Edits to a minibinder against a Fido domain-containing protein

The target is a Fido domain-containing protein from Rhodobacterales.

Target sequence: MTAEENGYAWPNADAILDETSAFMDTMGHRMVLNDRDAFEAGLERARSAAEYQPEAKLAYLAALMYDGIATPHALMDGNKRAGAIAALTLITLNGSFLDVSETDLEAKLRARVAGKLSVSDLAEYFEANTYPDIQ

Starting binder sequence: MTDAEQREAARARFIRFLEDHLGVPPGEQEPLVEQFLALFARAKRALKGQLPAPEGLSDAEKARRERAIPANAYLIPVTAFFPGLSDSSN

Every structure and binding outcome described here is predicted by computation rather than measured.

Suppose we introduce p.Leu39Phe, p.Gln50Ile and p.Phe81Ser into the starting binder, which serves as the reference. What happens to binding? Predicted binding drops sharply. In the reference, binder Leu39 rests on target Phe23 and Thr26, binder Gln50 lies against target Ala15 and Leu93, and binder Phe81 covers target Met27. The variant cannot be placed reliably on the target, so its new contacts are unknown. Crowding at position 39 or lost hydrophobic cover at 81 could be responsible, but no single edit can be blamed. None is kept.

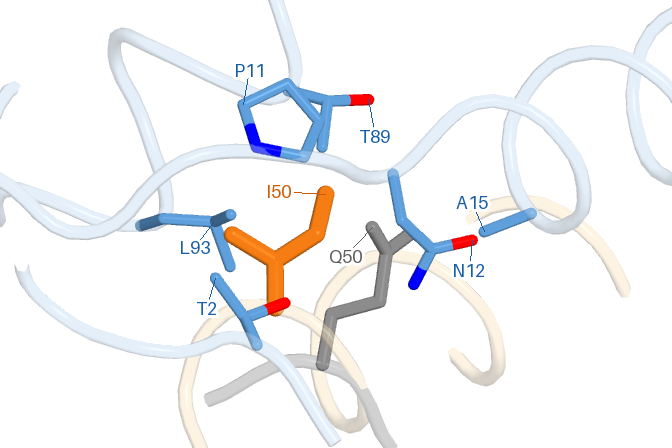
The p.Gln50Ile edit laid onto the reference pose, with the old side chain gray, the new one orange, and target residues including Thr2, Ala15 and Leu93 blue. Only one of the repeated predictions is pictured each time, with dashes for its possible hydrogen bonds; a bond that most other predictions lack is treated as absent in the text.

Which word fits the binding of a variant with p.Leu47Asn, p.Arg67Lys and p.Phe81Trp: stronger or weaker? Weaker, and by a wide predicted margin. Binder Leu47 originally sits against target Thr89 and Thr92, binder Arg67 forms a salt bridge with target Asp133, and binder Phe81 meets target Met27. No dependable complex emerges after the edits. Asparagine puts a polar amide at a packing site, lysine keeps the charge with less reach, and tryptophan needs more room, so any of them might contribute. The reference stands.

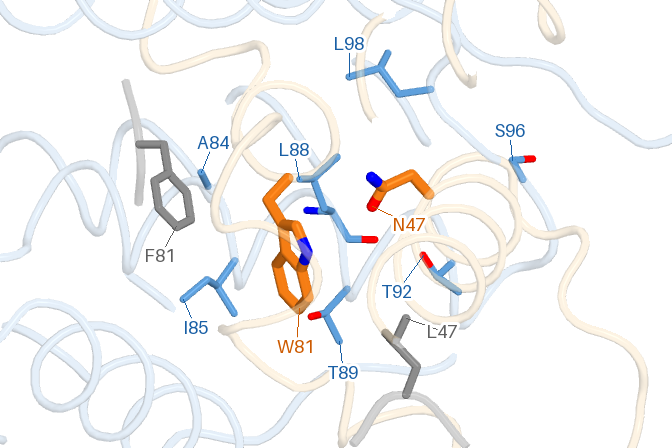
The p.Leu47Asn and p.Phe81Trp edits laid onto the reference pose, with target residues including Ile85, Leu88, Thr89 and Thr92.

How does the p.Arg42Trp variant compare with the reference in affinity? It is predicted to fall far short, and is dropped. From the binder's second helix, Arg42 forms a salt bridge with target Glu19, hydrogen-bonds to the backbone of target Asp18 and leans on target Ala22. With tryptophan there, the binder's placement becomes uncertain. A rigid, neutral ring system cannot pair with a charge as arginine does, which probably makes it a poor partner for this acidic patch.

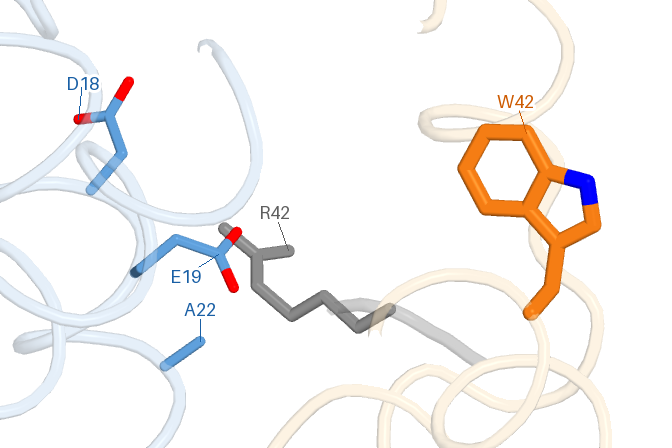
The p.Arg42Trp edit superimposed on the reference pose, beside target Asp18, Glu19 and Ala22.

What would you predict for target engagement after p.Leu32Pro? Much weaker engagement is expected, so leucine stays. Binder Leu32 has no consistent contact with the target, yet the variant yields no trustworthy bound arrangement. Lost side-chain contacts cannot explain this. Proline lacks the backbone amide hydrogen that a helix uses, and it plausibly distorts the second helix, which presents binder Gln35, Leu39 and Arg42 to the target.

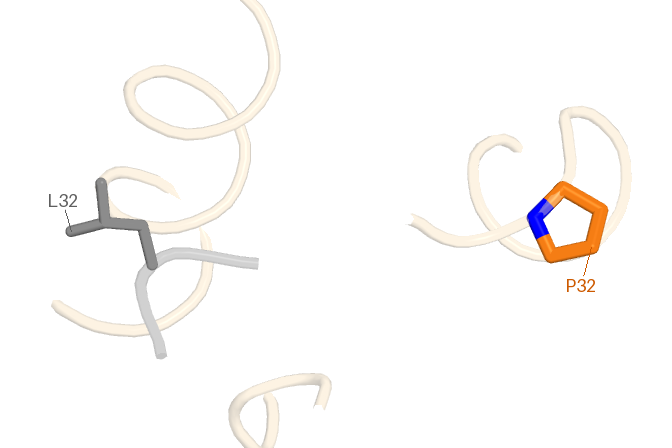
The p.Leu32Pro edit laid onto the reference pose, with no target residue near enough to draw.

Say we combine p.Leu39Phe, p.Asn72Glu and p.Ser86Ala. What happens to binding? Computed binding decreases greatly. In the third helix of the reference, Asn72 hydrogen-bonds to target Thr92 and to the backbone of target Ser96 and Leu98. Its amide can both donate and accept hydrogen bonds, whereas charged glutamate only accepts. Binder Ser86 reaches target Lys80 through its backbone, which alanine could in principle preserve. That makes position 72 a reasonable suspect, but the larger ring at 39 may also matter, and the variant offers no reliable structure to inspect. All three edits are set aside.

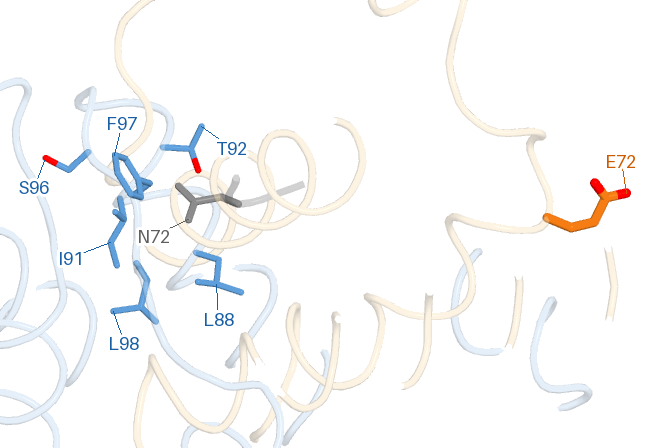
The p.Asn72Glu edit superimposed on the reference pose, among target residues including Thr92, Ser96, Phe97 and Leu98.

Is binding stronger or weaker with p.His21Tyr? Neither; it is predicted to be about equal. In the binder's first helix, His21 touches and hydrogen-bonds to target Thr103. The longer tyrosine still touches Thr103 but bonds to target Glu106 instead, while the backbone of binder Ala80 loses a hydrogen bond to target Arg81. This looks like a roughly even trade between polar rings, and the reference keeps histidine.

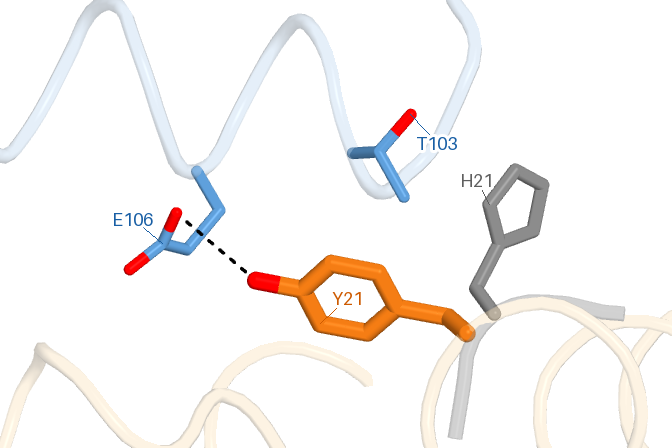
The p.His21Tyr edit beside target Thr103 and Glu106.

Can you tell how p.Asn90Ser compares with the reference in affinity? It matches the reference closely in the prediction. Asn90, at the binder's C terminus, only grazes target Lys80 and Val113, and serine brushes target Met76 just as lightly. A loose chain end probably contributes little with either small polar residue. The salt bridge between binder Arg67 and target Asp133 also disappears, without evident cost. The edit is not carried forward.

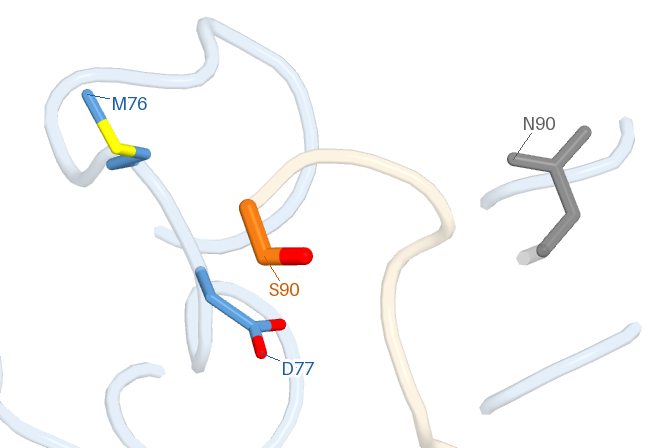
The p.Asn90Ser edit near target Met76 and Asp77, with the reference binder laid onto the variant's pose.

What consequence do you expect from p.Leu51Ile with p.Phe82Met? The prediction is stronger engagement, and this variant becomes the reference. Binder position 51 lies against target Leu93 with either side chain. In the loop after the third helix, binder Phe82 contacts target Glu102, Leu105 and Glu106, while methionine retains only the glutamates. Binder His21 also loses its hydrogen bond to target Thr103, so the contacts do not explain the gain. Flexible methionine may fit between the glutamates more easily than a ring, but the two edits are not tested apart.

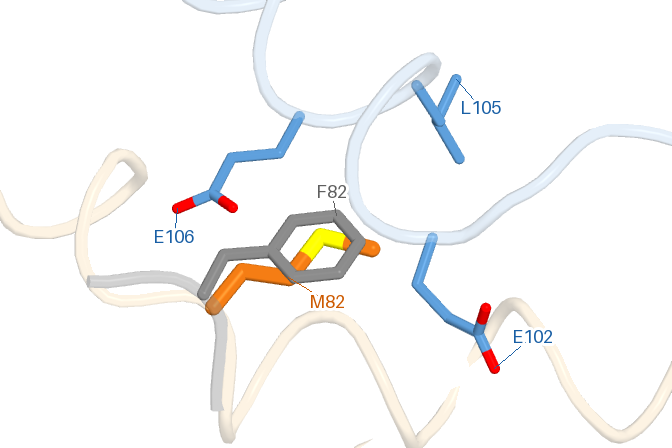
The p.Phe82Met edit with target Glu102, Leu105 and Glu106.

If we now introduce p.Tyr74Pro, what happens to binding? Modelled binding falls steeply, and the edit is discarded. Binder Tyr74 both lies against target Glu102 and hydrogen-bonds to it, whereas the proline variant has no convincing position on the target. Proline removes the ring and its hydroxyl, and may also bend the third helix, which supplies much of the interface. Either effect could account for the loss.

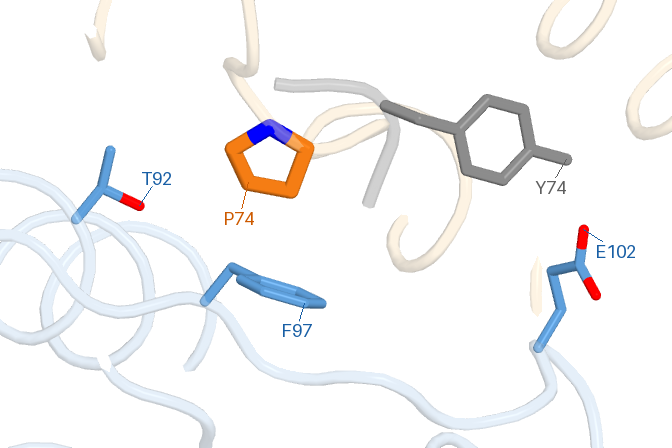
The p.Tyr74Pro edit laid onto the reference pose, with target Thr92, Phe97 and Glu102.

Which would you pick for p.Pro54Ile: stronger binding or weaker? Stronger, according to the prediction, and Ile54 joins the reference. In the loop after the binder's second helix, proline touches target Glu4, whereas isoleucine settles against target Ala9. Other contacts shift too: binder Leu47 reaches target Leu93 and binder Arg64 gains a salt bridge to target Asp133, although binder Ala71 leaves target Phe97, among other losses. A branched hydrophobic side chain suits alanine's methyl group, and a freer backbone may help the loop fit the target's N-terminal stretch.

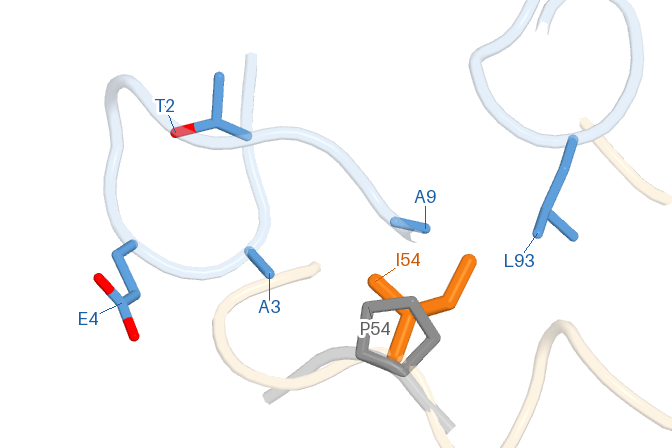
The p.Pro54Ile edit with target residues including Glu4, Ala9 and Leu93.

Where does a variant with p.Leu47Phe, p.Gln50Arg and p.Pro77Ala stand against the reference in affinity? It is predicted to outperform the reference, and takes its place. Binder Phe47 covers target Thr89, Thr92 and Leu93, just as leucine does. Binder Arg50 keeps glutamine's contact with Leu93 and adds a hydrogen bond to the backbone of target Trp10. Binder position 77 only skims target Phe23 either way, though alanine should be more comfortable in a helix. Binder Ala53 gains a backbone-to-backbone hydrogen bond with target Thr2, while binder Arg42 loses its bond to target Asp18 and binder Arg64 its salt bridge. A closer hold on the target's N terminus and a steadier helix are both plausible, but the credit belongs to the edits as a group.

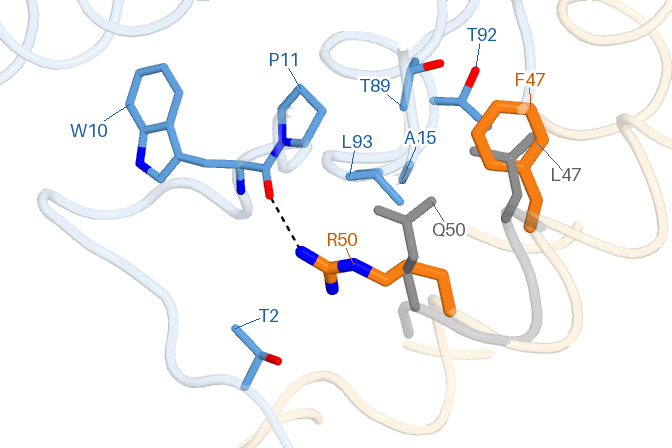
The p.Leu47Phe and p.Gln50Arg edits with target residues including Trp10, Thr89, Thr92 and Leu93.

What follows for target engagement from p.Arg64His, p.Asn72Arg and p.Gly84Tyr? Weaker engagement is predicted, so the reference is unchanged. Binder His64 keeps arginine's hydrogen bonds to the target backbone at Gly95 and Pro132 but loses the one at Asn94. Binder Arg72 gives up asparagine's bonds to target Thr92, Ser96 and Leu98, bonding instead to target Thr89 and pairing with target Glu19. Meanwhile binder Arg42 loses its own salt bridge to Glu19, which suggests that the arginines compete. Binder Tyr84 keeps glycine's backbone bond to target Glu106 and adds packing against that residue and target Arg110. The rearrangement at 72 is a likely cause, though this variant does not isolate it.

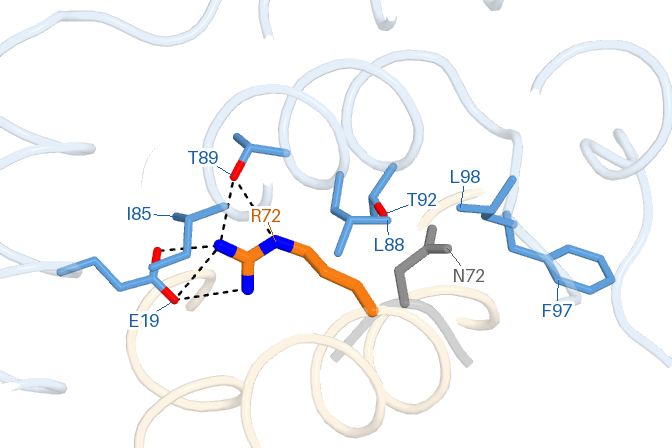
The p.Asn72Arg edit with target residues including Glu19, Thr89, Thr92 and Leu98.

Imagine introducing p.Glu55Asp. What happens to binding? Predicted binding stays about where it is. Both residues lie along target Met1, Thr2 and Ala3 and share a main-chain hydrogen bond with Thr2, although binder Ala53 loses touch with Met1 in the variant. That bond does not depend on side-chain length, which may be why the shorter acid is tolerated. The reference keeps Glu55.

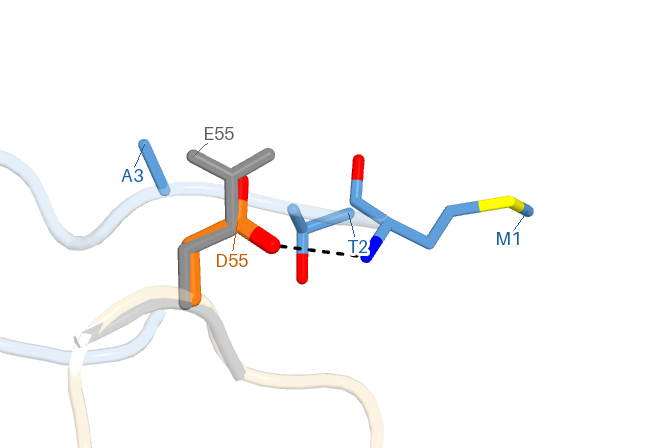
The p.Glu55Asp edit alongside target Met1, Thr2 and Ala3.

Stronger or weaker: which describes binding with p.Gly84Gln? Neither; the computed result is about equal, and glycine stays. The backbone hydrogen bond from binder position 84 to target Glu106 survives, and the new side chain rests against target Glu106 and Arg110. These added contacts bring no clear benefit, perhaps because restraining a flexible polar side chain costs about as much as it returns.

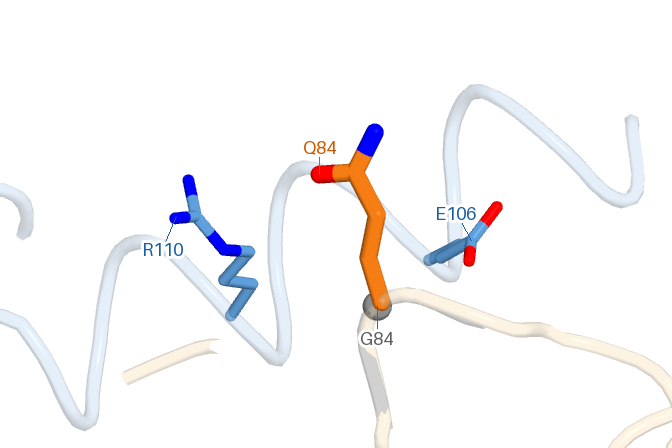
The p.Gly84Gln edit beside target Glu106 and Arg110.

How would you rank a variant with p.Ala43Val and p.Phe47Leu against the reference? Its predicted affinity is a close match. Binder Ala43 hardly reaches target Glu19, whereas valine meets the ring of target Phe23. Returning binder position 47 to leucine keeps the contact with target Thr92 but loses those with Thr89 and Leu93, and binder Leu75 slips away from target Leu88 and Leu105. Hydrophobic gains and losses may cancel, or phenylalanine may simply offer little over leucine. Neither edit is adopted.

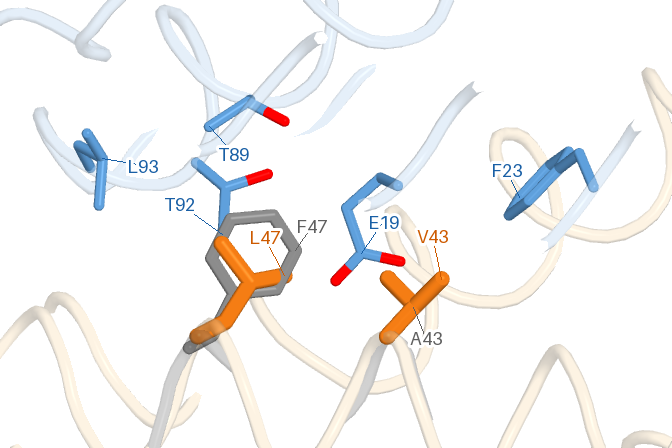
The p.Phe47Leu and p.Ala43Val edits with target Glu19, Phe23, Thr89, Thr92 and Leu93.

What is your forecast for target engagement with p.Val78His? Essentially no change is expected, and valine is retained. Both side chains sit against target Glu102, and histidine adds no hydrogen bond or salt bridge to it. Nearby packing shifts, with binder Thr79 meeting target Arg81 and binder Phe81 leaving target Met27. The site seems to have room for a polar ring without rewarding it.

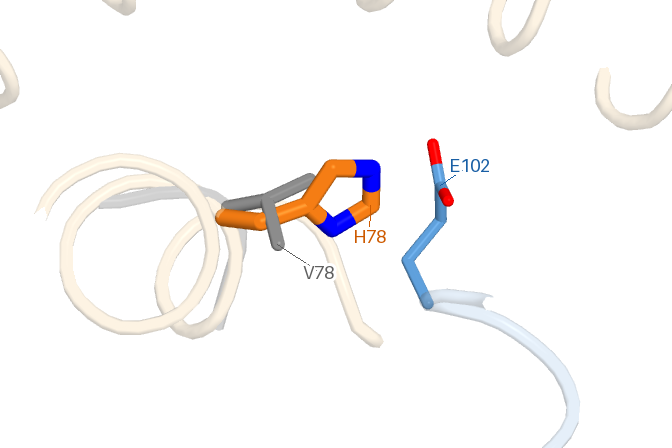
The p.Val78His edit next to target Glu102.

The best design overall carries p.Leu47Phe, p.Gln50Arg, p.Leu51Ile, p.Pro54Ile, p.Pro77Ala and p.Phe82Met. It is predicted to bind far better than the starting design, and its interface is modelled with confidence.

Final binder sequence: MTDAEQREAARARFIRFLEDHLGVPPGEQEPLVEQFLALFARAKRAFKGRIPAIEGLSDAEKARRERAIPANAYLIAVTAFMPGLSDSSN

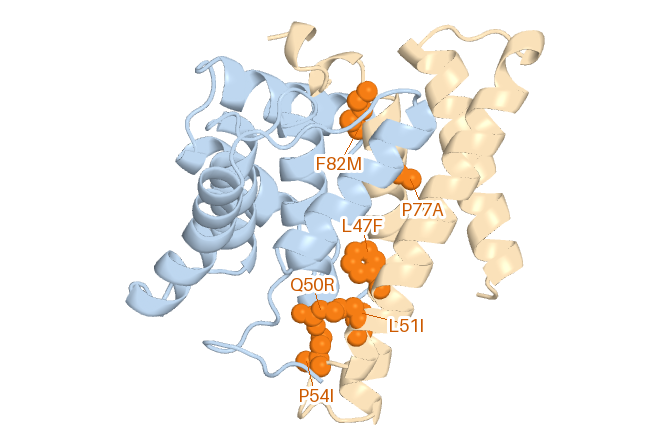
The whole final complex, with the target pale blue, the binder pale orange, and side chains that differ from the start as orange spheres.

What, then, does this target want from a binder? The predictions favor well-matched polar side chains on intact helices: arginine at binder position 42 for target Glu19, tyrosine at 74 for target Glu102, and asparagine at 72 for target Thr92 and the nearby backbone. The evidence is most direct for Arg42, since Tyr74 is replaced only by proline and Asn72 only alongside other edits. Hydrophobic side chains carry the modelled packing, with binder Leu39 and Ile76 on target Phe23, binder Leu75 among target Leu88, Leu98 and Leu105, binder Phe81 on target Met27, and phenylalanine or leucine at binder position 47 on target Thr92.

The predictions also favor hydrophobic isoleucine at binder position 54, facing target Ala9, the only gain traced to a single edit. Binder Ile51 and Met82 are favored as a pair, and Phe47, Arg50 and Ala77 as a group, while the lone edits tried at 21, 55, 78, 84 and 90 make little difference. The predictions argue against proline at helical positions 32 and 74, against tryptophan in place of the charge at 42 and, less certainly, against a charged replacement for the amide at 72.